A binder for this site on the bacteriocin immunity protein of Lactococcus taiwanensis must cover a mixed surface, where helices give way to loops. Nonpolar side chains lie beside polar ones and exposed backbone, so burying the former risks stripping water from groups that then need new hydrogen-bond partners.

Target sequence: MFDKKRRISKEAQELLTEVYDFILEDNLRDKERQIGLLAKNDLEKGRYTIAVLTQLRASLQREALNMPLSPQALAFYKRLAPRINKMAPLGTNRGNMMVGRSYLD

Starting nanobody (VHH) sequence: EVQLVESGGRLVRTGGSLRLSCAASGFTSRPYNMGWFRQAPGKEREVVAAIISYIDFTWHADFVKGRFTISRDNAKNTVYLQMNSLKPEDTAVYYCAALVVVSSTDYKTYWGQGTQVTVSS

Predicted starting complex, target first:
């Protein structure tokens, strides 16, 4: 879905790489892997990277209500906030960009 | 031994406010999350609010719509639920719960005994 030459931003490519690494981890819970796969599909379709980041975060927060995140999912989760902060437009309220819905709802 | 003891439930009028407390003891490490659930007669227990400390996240159910606020006092090992603009529909037994990781593959949820909240017209 990406234009292979020009339209994949550095941020989108970096996130896609991390998502691929995440979904290939052994020992993920099934729902954690499903979240990763849905995010991968969104990135491949060209959905805005910040929207995917916020939806990933919301998805893992929702799962953490029910049971502990796997160590791999926790590590992945902790990398989302720096990326969200790095990508936030200058002068915008970062809280607005952190609102998202779980991929599994 | 882990114990969770709720207090503060009572009868209040519609529109009133109430603060529930949950005193926690016997934990060897911080729980993964702590939260409040409620159960009205004949209904399933439902999550009201939770603090998930290890991801620095606080969650509230949509049906409380900013009327309830969960908070924690680490010095007292106590979790609170501030309940404002109470409605008859909020009538229930309120339970404190804590989820603790027991081993690399196991976790356990501890429950308090519950405290009754009754909201009259």
């Amino acid at each position: 879905m990406f234009d292979k030459k020009r339209r994949i931003s550095k941020e989108a490519q970096e996130l896609l790489t991390e998502v691929y690494d995440f979904i290939l981890e052994d020992n993920l819970r099934d729902k954690e892997r499903q979240i990763g796969l849905l995010a991968k599909n969104d990135l491949e379709k060209g959905r805005y990277t910040i929207a995917v980041l916020t939806q990933l975060r919301a998805s893992l927060q929702r799962e953490a209500l029910n049971m502990p995140l796997s160590p791999q999912a926790l590590a992945f989760y902790k990398r989302l906030a720096p990326r969200i902060n790095k990508m936030a437009p200058l002068g915008t309220n970062r809280g607005n960009m952190m609102v998202g819905r779980s991929y599994l709802d | 031994e882990v114990q969770l003891v709720e207090s503060g439930g009572r009868l209040v009028r519609t529109g009133g406010s109430l603060r529930l407390s949950c005193a926690a003891s016997g934990f060897t490490s911080r729980p993964y999350n702590m939260g409040w659930f409620r159960q009205a007669p004949g209904k399933e227990r439902e999550v009201v609010a939770a603090i998930i400390s290890y991801i620095d996240f606080t969650w509230h159910a949509d049906f409380v719509k900013g009327r309830f606020t969960i908070s924690r006092d680490n010095a007292k090992n106590t979790v609170y639920l501030q309940m404002n603009s109470l409605k008859p529909e909020d009538t229930a037994v309120y339970y404190c719960a804590a989820l603790v990781v027991v081993s690399s593959t196991d976790y356990k949820t501890y429950w308090g005994q519950g405290t009754q909240v009754t909201v009259s017209s």

All structures and outcomes here are computational predictions, and none comes from an experiment. Residues are numbered sequentially along each chain, not by an antibody scheme. Each variant is made from, and compared with, the working design, meaning the best design so far.

## Variant 1

The mutations A50→W, I55→Y and F57→H all fall in the binder's CDR2. A50 only grazes target L65, I55 rests against target Q61 and Y77, and F57 also meets Q61. The result is a large predicted loss. No reliable binding pose emerges, so although crowding by the larger residues at 50 and 55 is plausible, no single mutation can be blamed.

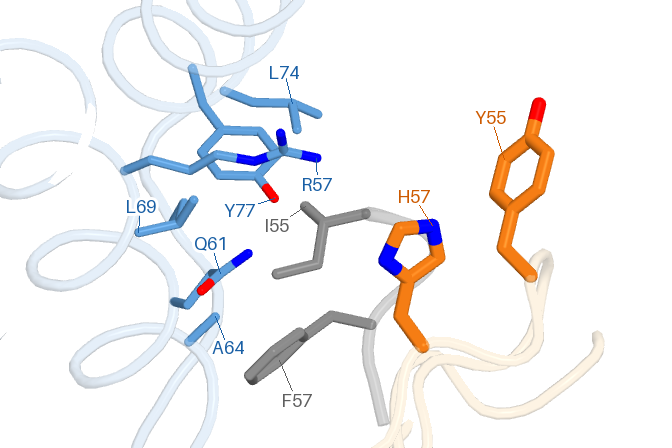
I55→Y and F57→H overlaid on the earlier pose, with old side chains in gray, new ones in orange and target residues, including Q61 and Y77, in blue. Throughout, dashed lines are the polar contacts of just the one model drawn; the description keeps to bonds found in a majority of the models.

## Variant 2

I52→T changes a CDR2 residue that lies against A64 and L65 on a target helix. This mutation is expected to hurt, and the binder can no longer be placed with confidence. Threonine is smaller and more polar than isoleucine, and probably covers this nonpolar patch less well.

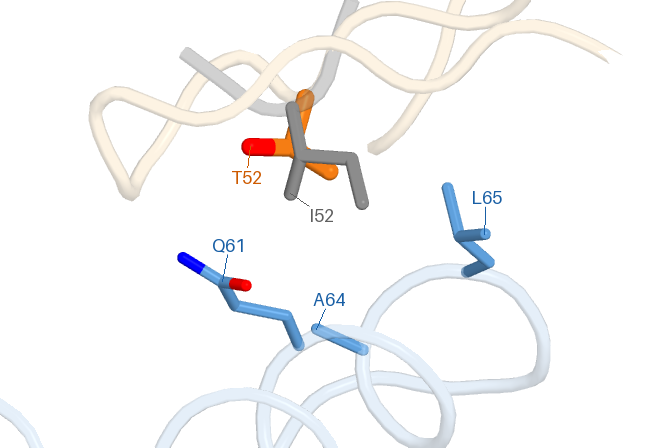
I52→T beside target Q61, A64 and L65.

## Variant 3

I52→L and F57→L in CDR2 accompany Y107→I in CDR3. The original residues touch target A64 and L65, Q61, and M67 and P68, respectively. The variant scores far below the working design and yields no dependable pose. All the replacements are hydrophobic, which suggests that shape matters at one or more of these positions.

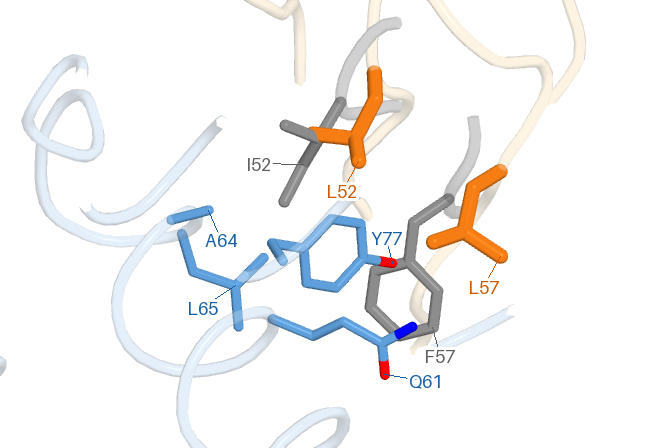
I52→L and F57→L overlaid on the earlier pose, near target Q61, A64 and L65.

## Variant 4

F57→L alone replaces the CDR2 ring that contacts target Q61. The prediction is essentially unchanged, and the mutation is not kept. Leucine still meets Q61, while binder L99 gains contact with target M67 and binder Y32 stops packing against target A64. An aromatic ring appears dispensable here, so the loss in variant 3 probably involves its other mutations or their combination.

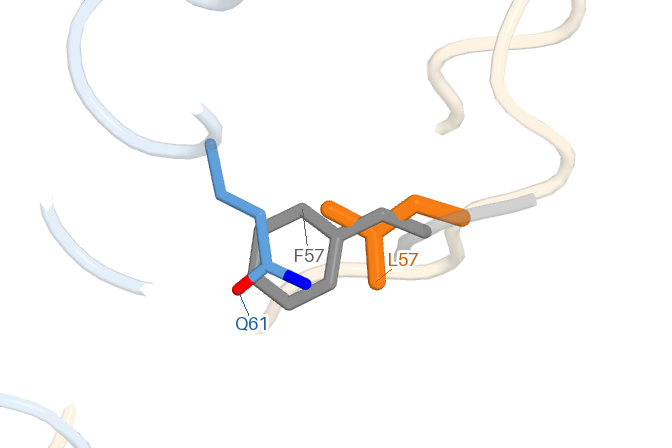
F57→L next to target Q61.

## Variant 5

This variant combines R30→S in CDR1, I55→G in CDR2 and S104→D in CDR3. Of the original residues, only I55 has steady partners, target Q61 and Y77. The set is expected to hurt greatly, and no trustworthy pose is found. Removing the isoleucine side chain is a likely cause, though its effect is not isolated.

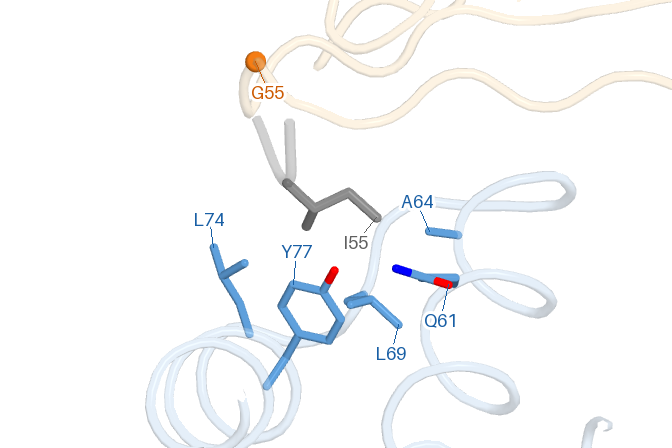
I55→G overlaid on the earlier pose, near target Q61, L74 and Y77.

## Variant 6

Y107→F removes the hydroxyl from a CDR3 ring lying against target M67 and P68. The variant scores about level with the working design, which is retained. Phenylalanine keeps the same partners, suggesting that the hydroxyl contributes little.

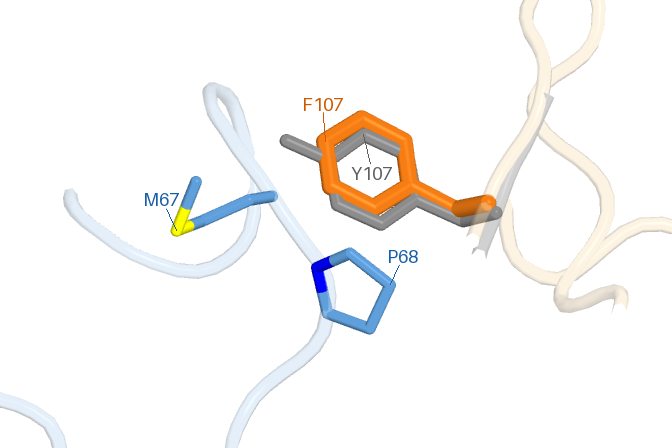
Y107→F against target M67 and P68.

## Variant 7

S104→W places a large aromatic residue at a CDR3 position with no steady target contact. It brings a predicted gain and enters the working design. W104 lies against target N27, R29, S70 and P71, and its backbone hydrogen-bonds to R29. Elsewhere, binder N33 gains a hydrogen bond to the target L65 backbone and binder L99 reaches target M67, while binder Y32 loses its packing against target A64. The broad indole ring probably helps by extending the interface across neighboring target loops.

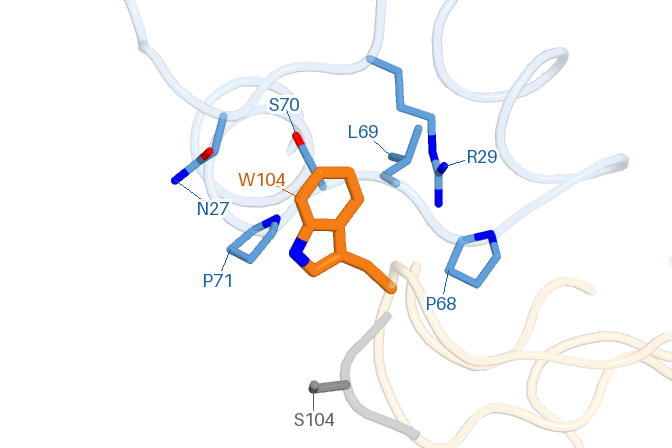
S104→W near target N27, R29, S70 and P71, with the old binder overlaid on the new pose.

## Variant 8

Y54→N shortens a CDR2 residue that hydrogen-bonds to the backbone of target L69 and leans on target L74. A large predicted loss follows, with no well-defined pose. Asparagine can form hydrogen bonds, but presumably lacks the reach and nonpolar surface to fill the tyrosine's role.

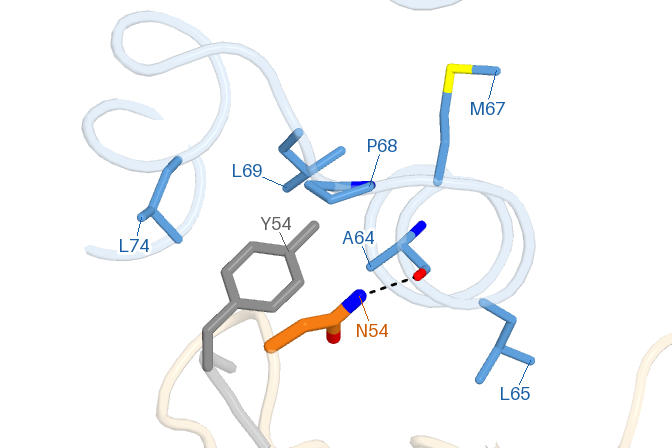
Y54→N near target P68, L69 and L74.

## Variant 9

Y107→R exchanges the CDR3 ring beside target M67 and P68 for a long, positively charged side chain. The variant scores above the working design and replaces it. R107 contacts target N66 and M67 and hydrogen-bonds to the N66 backbone, and binder Y32 gains the same interactions. Binder N33 gives up its bond to the target A64 backbone, and binder L99 and W104 lose touch with target M67 and S70, respectively. The new hydrogen bonding around N66 may outweigh these losses.

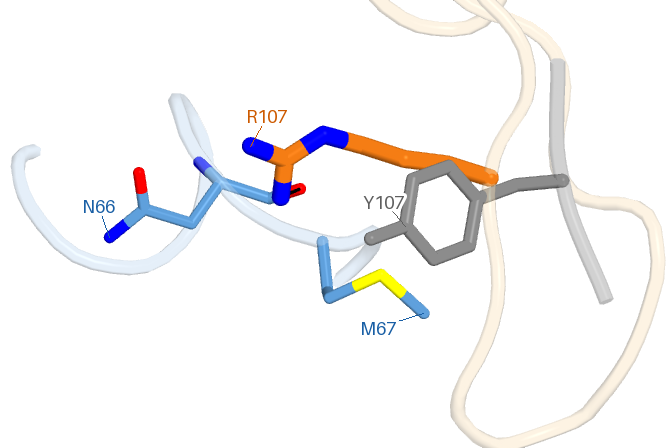
Y107→R at target N66 and M67, with the old binder overlaid on the new pose.

## Variant 10

Y54→N in CDR2 is joined by W104→D and T105→D in CDR3. Y54 engages target L69 and L74, W104 covers target N27 and R29, and T105 just brushes target M67. Together the mutations are expected to hurt substantially. The pose shifts: D104 forms a salt bridge with target R29, but N54 makes only glancing contact and D105 has no steady partner. Binder Y32 also loses target N66, and binder F57 loses target L65. Given variant 8, Y54→N could account for the decline, leaving the effect of the aspartates unresolved.

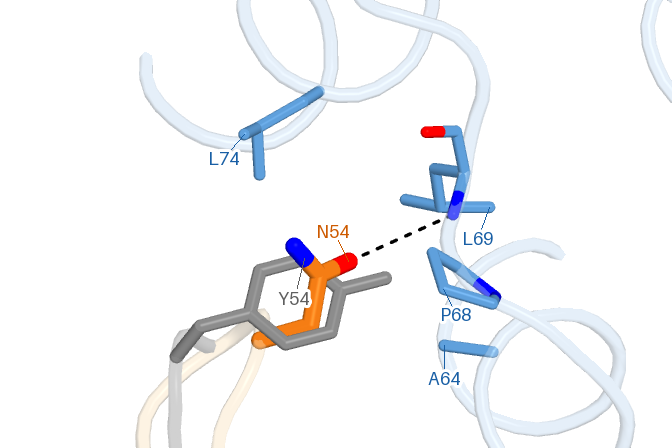
Y54→N with target A64, P68, L69 and L74.

## Variant 11

I55→M and F57→R in CDR2 are combined with T105→V in CDR3. I55 sits against target Q61 and Y77, F57 against target Q61 and L65, and T105 at the edge of target M67. The variant scores far below the working design and cannot be positioned reliably. A charge near L65 or a poorer fit at 55 might be responsible, but the effects cannot be separated.

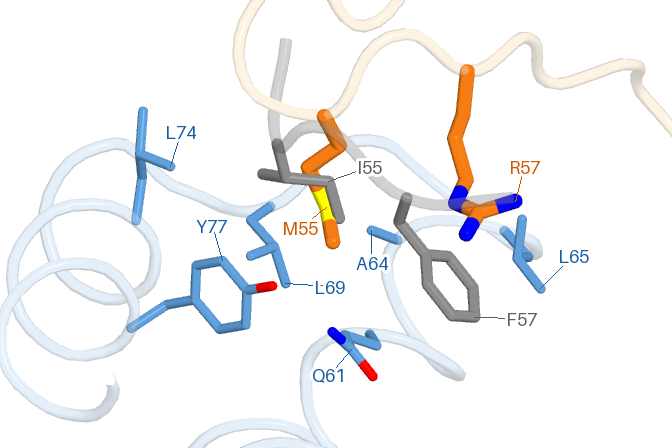
I55→M and F57→R near target Q61, L65 and Y77.

## Variant 12

R107→K keeps the positive charge of a CDR3 residue that contacts target N66 and M67 and bonds to the N66 backbone. The predicted loss is large. Lysine merely skims M67, binder Y32 trades its hydrogen bond at target N66 for one at A64, and binder N33 loses its bond to target L65, although binder W104 gains target M67. Charge alone seems insufficient, and the flat groups of arginine, tyrosine and phenylalanine may fit this loop better.

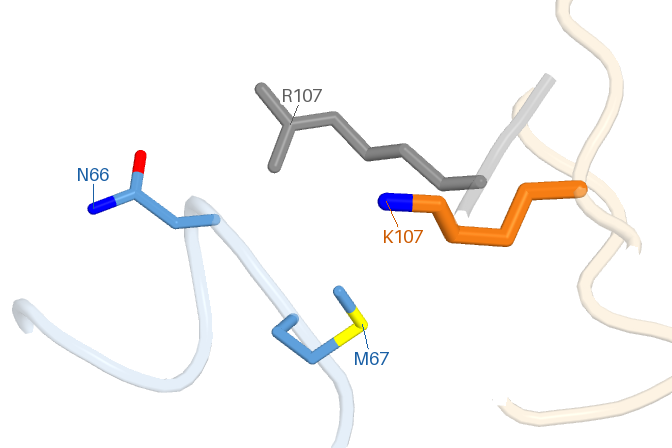
R107→K beside target N66 and M67.

## Variant 13

L99→K, T105→D and R107→Y all alter CDR3. L99 and T105 lightly touch target L65 and M67, respectively, while R107 engages target N66 and M67. The combination is expected to help and becomes the working design. K99 hydrogen-bonds to the target L65 backbone, D105 forms a salt bridge with target R29, and Y107 rests on M67. Turning marginal contacts into polar interactions probably offsets the lost arginine bond, though the gain belongs to the set as a whole.

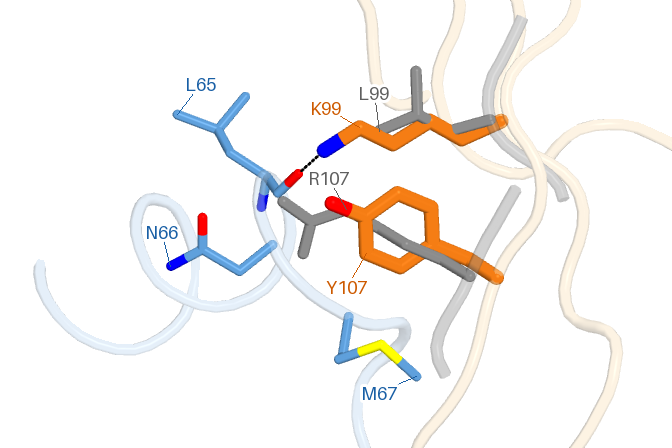
R107→Y and L99→K around target L65, N66 and M67.

## Variant 14

F57→G removes the CDR2 side chain lying on target Q61 and L65. This gives a large predicted loss and leaves the pose uncertain. Since leucine is tolerated in the starting design, the position probably needs hydrophobic bulk, and glycine may also loosen the loop.

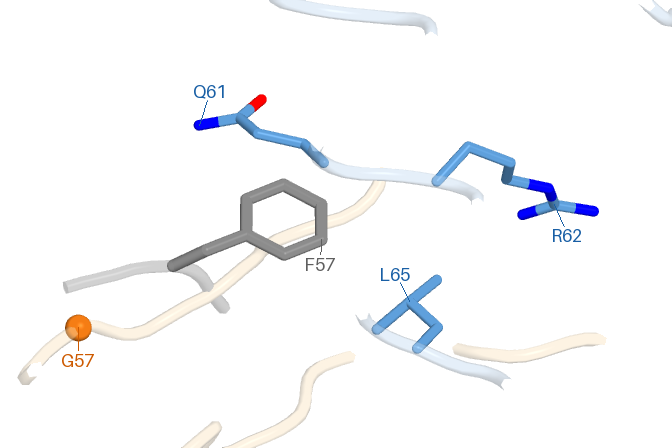
F57→G near target Q61, R62 and L65.

## Variant 15

Y107→F is now made in the altered CDR3, where tyrosine contacts target M67. No appreciable change is predicted, and tyrosine stays. Phenylalanine preserves the contact, again implying little role for the hydroxyl.

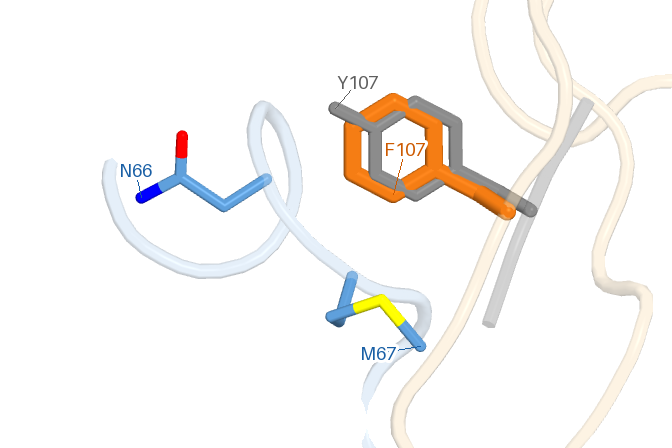
Y107→F beside target N66 and M67.

## Variant 16

Y32→P replaces a CDR1 residue that hydrogen-bonds to the target N66 backbone and lies against target M67 and P68. It is expected to hurt severely. Proline retains only a faint contact with P68. It cannot supply the tyrosine's reach or hydrogen bond, which likely explains the loss, and it may also distort CDR1.

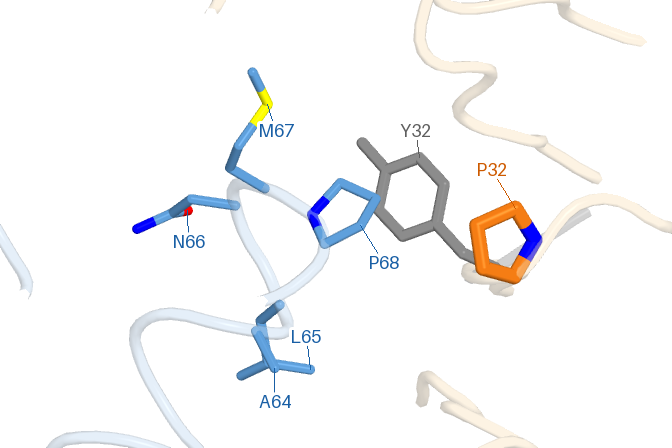
Y32→P near target N66, M67 and P68.

## The resulting design and its site

The best design overall is variant 13, which differs from the start by L99→K, S104→W and T105→D. It scores far above the starting design, and its interface is predicted with moderate confidence.

Final sequence: EVQLVESGGRLVRTGGSLRLSCAASGFTSRPYNMGWFRQAPGKEREVVAAIISYIDFTWHADFVKGRFTISRDNAKNTVYLQMNSLKPEDTAVYYCAAKVVVSWDDYKTYWGQGTQVTVSS

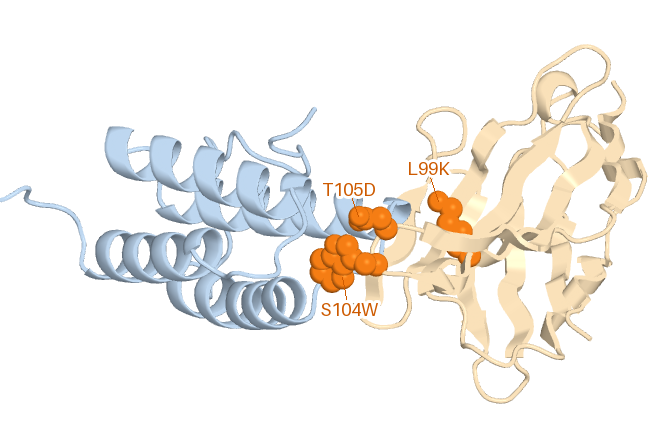
The whole final complex, with the target in pale blue, the binder in pale orange and the side chains that differ from the start as orange spheres.

Against the helical surface of target Q61, A64, L65 and Y77, the predictions favor a hydrophobic CDR2, with isoleucine at 52 and 55 and phenylalanine or leucine at 57. Binder W59 on target L65, V101 on target P68 and N33 at the L65 backbone also take part, but are never varied. Along the target's loop backbone, the predictions favor tyrosines at binder 32 and 54, which combine packing with hydrogen bonding. In CDR3 they favor tryptophan at 104 and, with support only in combination, a lysine donor at 99 and an aspartate at 105 facing target R29. Position 107 suits an aromatic ring, or arginine in the earlier CDR3 setting.

The predictions argue against shrinking the side chains at 32, 52 and 54, against glycine at 57 and against lysine at 107. Replacing I55 also looks risky, although every such variant carries other mutations.